Our target is a winged helix-turn-helix domain-containing protein from Chloroflexota: MALYVRKTTEAEDRQLRTWSAGKDPTLRHRAKVVLLSSQGYRVPEIGPLLGSHPANLRKWIHRFNRDGCDGLRTVRSGGPRVRISSQQRSAIVNLARARPREMGLNFTSWTLHRLAQQAVKAGIVDRISHEYVRQILLQAGYEGRGDKSLHQ

We start from this minibinder of 70 residues: SEELYERMEDFFEENGLDPSALDLIYLYFVNPEAFDAKLDAIEEDDEDFDDEFYDELDEEFDEAQELLAQ

Co-folded model of the target and the binder:
């Protein structure tokens, strides 16, 4: 299903229009994303109009659908995003190859969420989404090889 | 095709870019509509979808787009 902003209330629409005409460039951008989506524009159509990548657009549409206008005020937690290095990616792949019980963990198999949580606990990264762990493992040759999702 | 994918991977590596989400970056640049559908499918499949992913992906897109625009 294509991603759209949900039906807005009259109060939400007014707030969005105020921000879209306001002086704060960050809230102005986020409000424009939400307003265009509320008017029926698809993410691939909004990108060229605002000069923004689809990842950014999808983030703010989801934030609005979840938390309304308050979702647009939220700053990124944990400070500026630092790109995950090749050394960090290799460490996550090595973590996925390890047996959880041999590391003293109380489960027998990895999931993407468990790997993401353990990568943070082990100090490999400050934060990481489980979907990004999936992308890292796919790049390393996991998934789509039957029983080899953990050994590749 | 697979040869184009490997060429893009080599090009990024030669220019100091080693993206973790190369499949998604490749798809975006060759077929933005298919990329959008791919993200729709990922989002529909995942009850616990974490919006941190978008920040991670946006960083790699920024770097890739700047490199390809040169």
């Amino acid at each position: 299903m294509a991603l759209y902003v949900r039906k807005t209330t009259e109060a939400e629409d007014r707030q969005l229009r105020t921000w879209s005409a306001g002086k704060d460039p960050t809230l102005r951008h986020r409000a424009k994303v939400v307003l265009l989506s509320s008017q029926g524009y698809r993410v691939p159509e909004i990108g060229p109009l605002l000069g923004s990548h689809p990842a950014n657009l999808r983030k703010w549409i989801h934030r609005f659908n979840r938390d309304g206008c308050d979702g647009l005020r939220t700053v990124r937690s944990g400070g500026p995003r630092v790109r995950i290095s090749s050394q960090q990616r290799s460490a996550i792949v090595n973590l996925a190859r390890a047996r959880p019980r041999e590391m003293g963990l109380n489960f027998t198999s990895w999931t993407l969420h468990r790997l993401a949580q353990q990568a943070v606990k082990a100090g490999i990264v400050d934060r990481i989404s489980h979907e990004y762990v999936r992308q890292i493992l796919l790049q390393a040759g996991y998934e789509g090889r039957g029983d080899k999702s953990l050994h590749q | 095709s697979e040869e184009l994918y490997e060429r893009m991977e080599d090009f990024f590596e030669e220019n100091g870019l080693d993206p973790s989400a190369l499949d998604l970056i490749y798809l975006y640049f060759v077929n933005p509509e298919a990329f959008d559908a791919k993200l729709d499918a990922i989002e529909e499949d995942d009850e616990d979808f974490d919006d941190e992913f978008y920040d991670e992906l946006d960083e790699e897109f920024d770097e890739a787009q700047e490199l390809l625009a040169q």

Let's look at the site. The target's helices present Pro44, Pro54 and Ala55 alongside Arg58, Lys59, His62 and Arg63, and its loops add Arg42, His53 and Arg127. So we have small nonpolar surfaces amid a good deal of positive charge, which our acidic binder meets mainly with its third and fourth helices. Every structure and binding outcome here is computed, and none is measured.

Each step mutates the best design so far, which I'll call the reference. Residues belong to the binder unless I assign them to the target.

## Step 1: Positions 22, 54 and 60

Under Leu22 to Asp, Tyr54 to Gln and Glu60 to Met, predicted binding is far worse. Tyr54 lies against the target's Ala55, Arg58, Lys59 and His62, and Glu60 forms a salt bridge with target Arg83. Losing a broad ring and a charge could both matter, but the variant cannot be placed reliably, so its contacts are unknown.

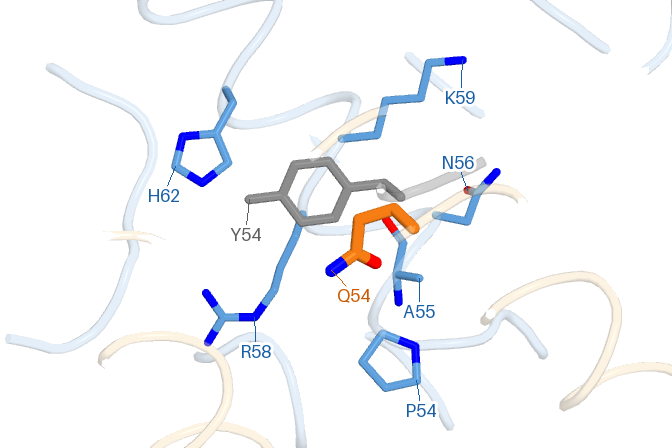
Tyr54 to Gln, laid onto the earlier pose near target Arg58, Lys59 and His62, with the old side chain gray, the new one orange and target residues blue. These views use one predicted model apiece and draw its polar contacts as dashes; the text counts only contacts that most of the models share.

## Step 2: Positions 44, 54 and 56

Introduced into the reference, Glu44 to Asp, Tyr54 to Phe and Glu56 to Asp produce a predicted loss in binding. Asp44 keeps the hydrogen bond to the backbone of target Met1. Phe54 preserves the packing but has no hydroxyl to bond with target His62. The shorter Asp56 lets go of target Arg81 and Ser129, and the binder shifts. Even conservative mutations can remove interactions.

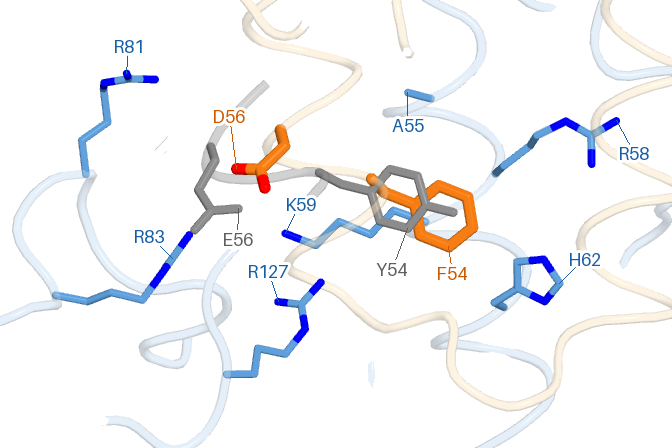
Tyr54 to Phe and Glu56 to Asp, with target residues including His62 and Arg81.

## Step 3: Positions 18, 50 and 60

The computed outcome of Asp18 to Tyr, Asp50 to Ser and Glu60 to Tyr is weaker engagement. Salt bridges from Asp18 to target Arg89 and from Glu60 to target Arg83 disappear, as does Asp50's contact with target Ser129. None of the replacements finds a lasting partner. Removing acids probably reduces the attraction to this basic surface.

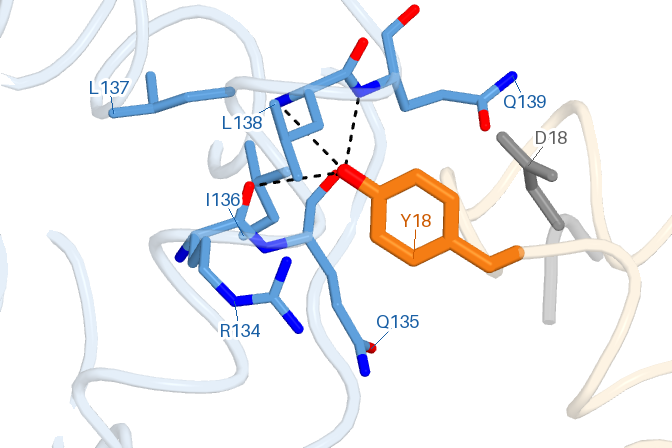
Asp18 to Tyr near target Arg134 through Gln139, with the old binder laid onto the new pose.

## Step 4: Positions 28, 52 and 61

With the reference as the baseline, Tyr28 to Ala, Glu52 to Met and Phe61 to Gln sharply lower predicted affinity. The two rings had covered the target's Pro54 and His53, while Glu52 paired with its Arg81 and Arg127. No trustworthy pose emerges, so we can only suspect a combined loss of packing and charge pairing.

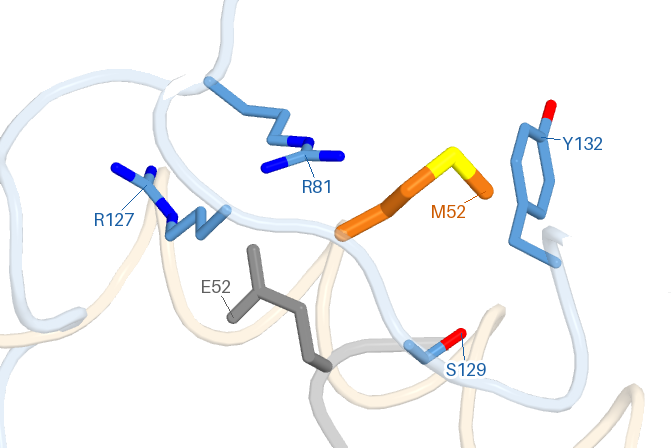
Glu52 to Met, laid onto the earlier pose with target Arg81, Arg127, Ser129 and Tyr132.

## Step 5: Positions 36, 46 and 49

Under Asp36 to Asn, Asp46 to Thr and Phe49 to Trp, modelled binding is worse. Asn36 still hydrogen-bonds to target Arg58, but a neutral amide cannot keep the salt bridge. In the binder's loop, positions 46 and 49 lose hold of target His130 and Glu131 as the pose moves. Any of these losses could contribute.

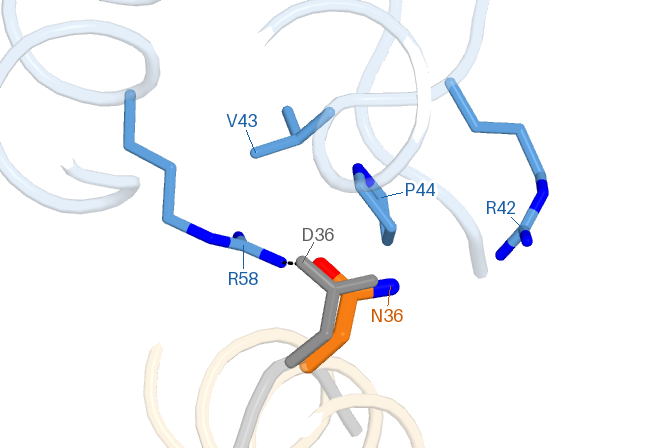
Asp36 to Asn near target Pro44 and Arg58, with the old binder laid onto the new pose.

## Step 6: Positions 39, 58 and 61

Introduced into the reference, Leu39 to Met, Asp58 to Asn and Phe61 to Leu produce a predicted gain in binding. Met39 rests on target Arg58 as leucine did, and position 58 still only grazes the target. Leu61, in the fourth helix, retains contact with target His53 and adds target Pro54, perhaps because a branched side chain fits better beside the proline ring.

The pose also shifts, costing Asp18 its salt bridge with target Arg89, so we cannot credit any one change. All three mutations go forward in the new reference.

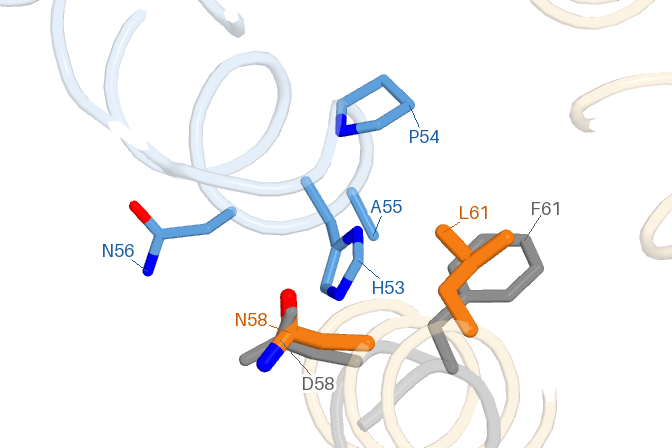
Phe61 to Leu and Asp58 to Asn near target His53 through Asn56, with the old binder laid onto the new pose.

## Step 7: Positions 33, 36 and 59

The expected outcome of Glu33 to Asp, Asp36 to Asn and Glu59 to Ala is a loss of engagement. Glu59 has no stable partner to lose. But the shorter Asp33 gives up the salt bridge to target Arg42, and Asn36 again gives up the one to target Arg58. Asp18 recovers its link to target Arg89, apparently without making up the difference.

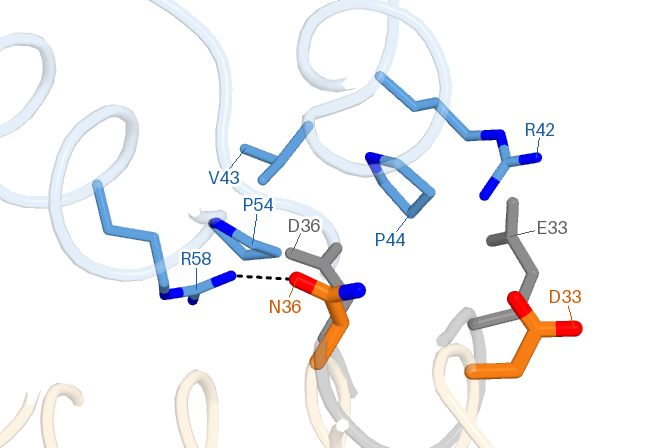
Asp36 to Asn and Glu33 to Asp near target Arg42, Pro44 and Arg58, with the old binder laid onto the new pose.

## Step 8: Positions 11, 43 and 59

Against the reference, Phe11 to Ser, Glu43 to Ser and Glu59 to Thr greatly lower computed affinity. Position 11 makes no lasting target contact, and Thr59 picks up one with target Arg81. Ser43, in the third helix, keeps a hydrogen bond to target His62 but loses both the packing there and the salt bridge to target Arg58. That suggests glutamate's length and charge matter.

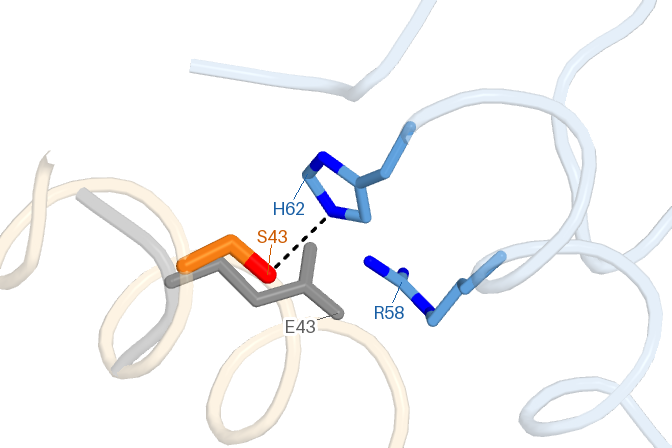
Glu43 to Ser near target Arg58 and His62, with the old binder laid onto the new pose.

## Step 9: Positions 14, 43 and 55

Under Glu14 to Trp, Glu43 to Ile and Asp55 to Tyr, binding is predicted to be much worse. Glu14 lies outside the interface, but Glu43 and Asp55 pair with the target's Arg58 and Lys59. We have no dependable pose, although uncharged replacements could not supply either salt bridge.

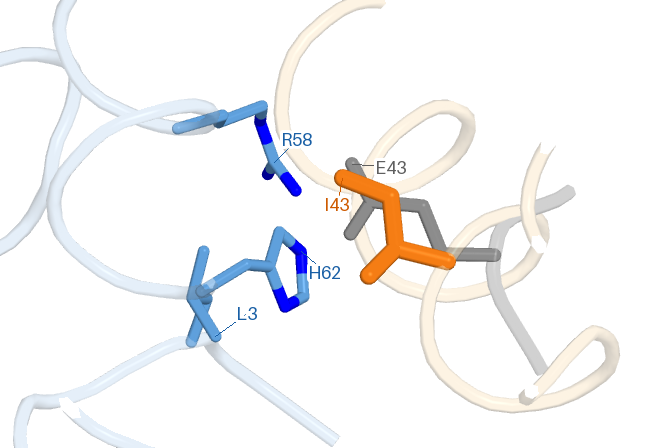
Glu43 to Ile, laid onto the earlier pose with target Leu3, Arg58 and His62.

## Step 10: Positions 11, 33 and 63

Introduced into the reference, Phe11 to Ser, Glu33 to Arg and Glu63 to Leu produce essentially no change in predicted binding. Positions 11 and 63 stay unengaged. Arg33 still leans on target Pro44, but puts a positive charge beside target Arg42, where there was a salt bridge. The contacts don't explain why this is tolerated. We keep the existing reference.

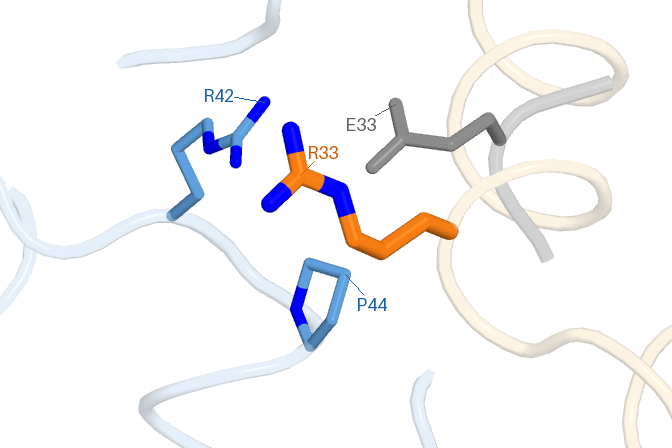
Glu33 to Arg, with target Arg42 and Pro44.

## Step 11: Positions 11, 51 and 54

The modelled outcome of Phe11 to His, Asp51 to Tyr and Tyr54 to Asp is a large loss of engagement. Asp51 had paired with target Arg63, and Tyr54 had spanned the target's Ala55, Arg58 and Lys59. The new pose is uncertain. Swapping acid and ring preserves net charge, so their placement probably counts.

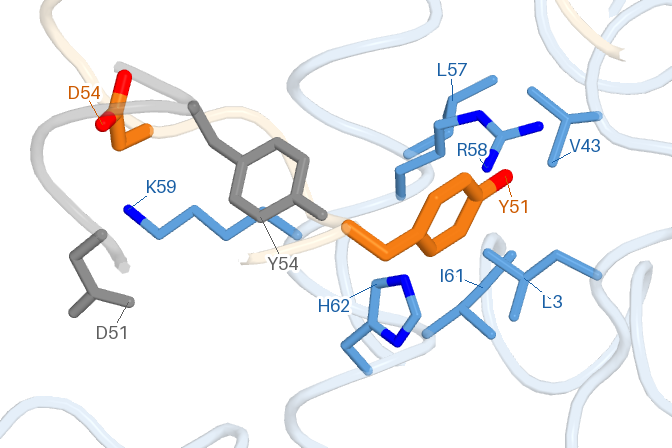
Tyr54 to Asp and Asp51 to Tyr, laid onto the earlier pose near target Arg58, Lys59 and His62.

## Step 12: Positions 43, 54 and 58

Relative to the reference, Glu43 to Asp, Tyr54 to Phe and Asn58 to Asp steeply lower expected affinity. These modest mutations leave no credible pose. Asp43 may be too short to span target Arg58 and His62 as glutamate does. But we have also removed Tyr54's hydroxyl and restored a charge near target Asn56, so the cause stays open.

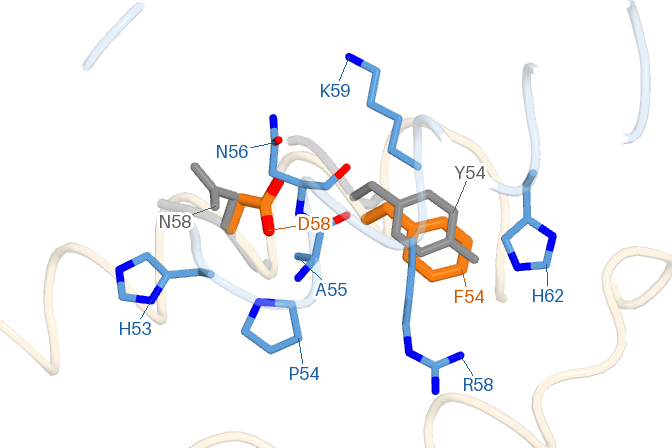
Tyr54 to Phe and Asn58 to Asp, laid onto the earlier pose near target Ala55, Asn56, Arg58 and His62.

## Step 13: Positions 35, 56 and 58

Under Phe35 to Met, Glu56 to Arg and Asn58 to Arg, computed binding is far worse. In the reference, Phe35 sits against target Pro54, while the other two make little or no contact. The variant's placement is unresolved. Two arginines might repel this basic site, and losing the ring might add to the cost.

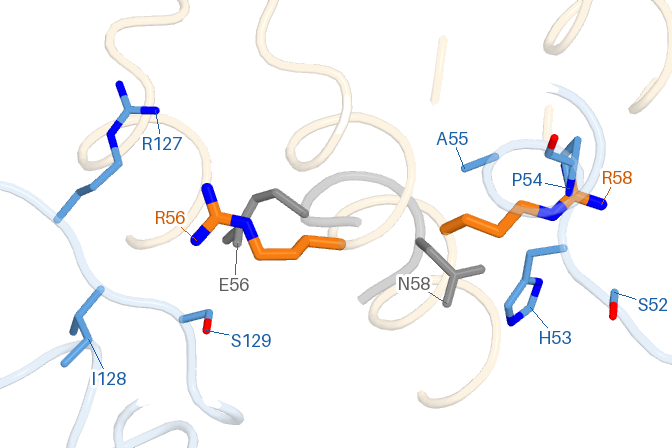
Glu56 to Arg and Asn58 to Arg, laid onto the earlier pose near target His53, Ala55 and Arg127.

## Step 14: Positions 55, 57 and 62

Introduced into the reference, Asp55 to Ala, Leu57 to Val and Asp62 to Glu produce a large predicted loss in binding. Val57 still touches target Ala55, and Glu62 rests against target His53 without the earlier hydrogen bond. Ala55 on the binder loses the salt bridge to target Lys59, a plausible cause, though some contacts with target Arg58 also slip away.

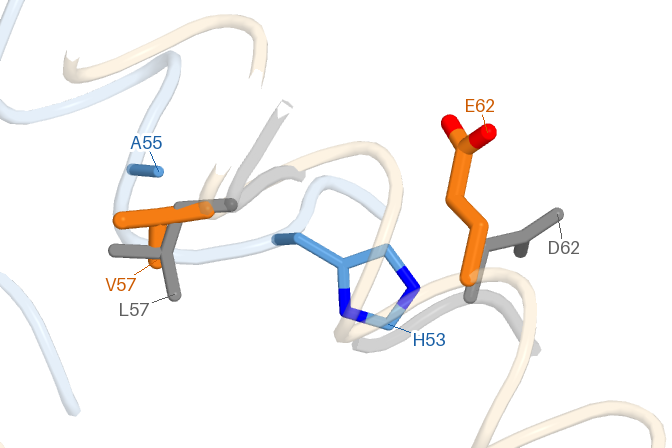
Leu57 to Val and Asp62 to Glu near target His53 and Ala55, with the old binder laid onto the new pose.

## Step 15: Positions 36, 65 and 66

The predicted outcome of Asp36 to Leu, Gln65 to Arg and Glu66 to Asp is much weaker engagement. Glu66 had no regular partner, and Gln65 lay against target His53. There is no reliable pose to inspect, but leucine cannot reproduce Asp36's salt bridge with target Arg58, which fits the losses we saw with asparagine.

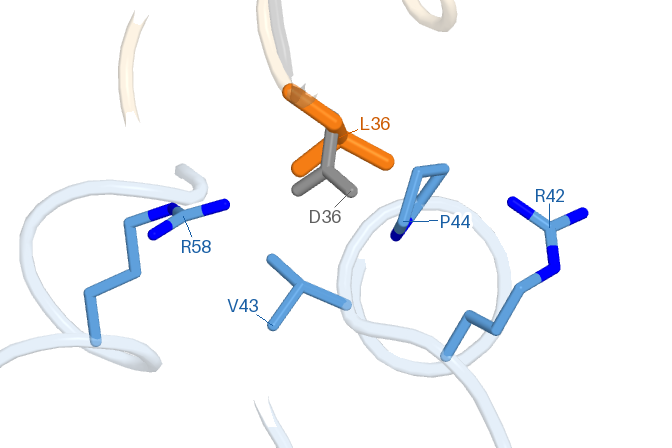
Asp36 to Leu, laid onto the earlier pose near target Pro44 and Arg58.

## Step 16: Positions 10, 11 and 62

With the reference as the baseline, Asp10 to Gly, Phe11 to Met and Asp62 to Ser raise predicted affinity. Positions 10 and 11, in the first helix, remain outside the interface, and Ser62 actually loses a hydrogen bond to target His53. As the binder resettles, however, Gln65 bonds to that histidine and Glu52 forms a salt bridge with target Arg127. The benefit may therefore be indirect. We keep all three mutations.

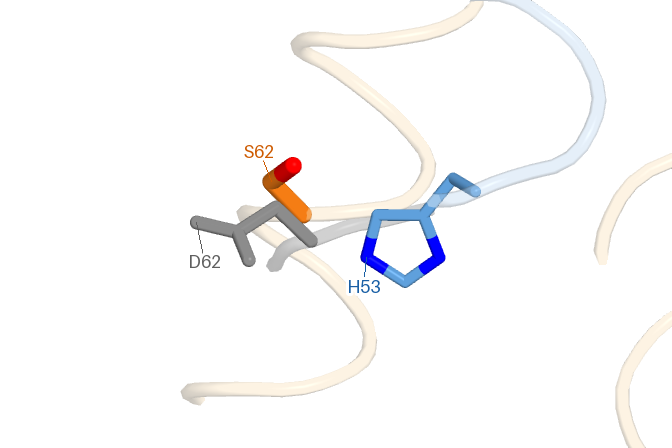
Asp62 to Ser near target His53, with the old binder laid onto the new pose.

## What the predictions favor

The best design combines steps 6 and 16, has a confidently modelled interface, and is predicted to bind better than the start: SEELYERMEGMFEENGLDPSALDLIYLYFVNPEAFDAKMDAIEEDDEDFDDEFYDELNEELSEAQELLAQ

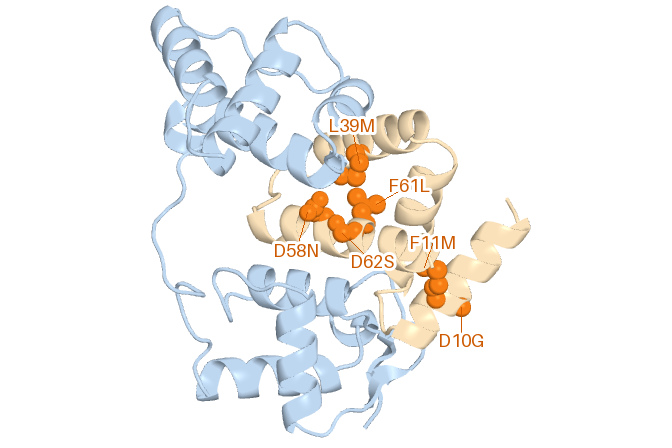
The whole final complex, with the target pale blue, the binder pale orange and side chains that differ from the start as orange spheres.

So what does this target want? Mutations always came in threes, so the lessons for single positions are inferences. The predictions favor well-placed acids: Asp36, Asp40 and the longer Glu43 around target Arg58, Asp55 at target Lys59, Asp51 at target Arg63, and Glu52 at target Arg127.

They also favor a tyrosine at 54, lying along the target helix from Ala55 to His62, with nonpolar packing nearby. Tyr28, Phe35 and Leu61 meet target Pro54, Leu57 meets target Ala55, and Met39 lies against target Arg58. Polar Gln65 bonds to target His53. Positions 11 and 33 appear more forgiving, and position 62 need not be acidic.

The predictions argue against neutralizing Asp36 or Asp55, shortening Glu43, replacing Tyr54, or adding arginines along the fourth helix. They favor negative charge that can reach its partner, arranged around a closely packed nonpolar patch.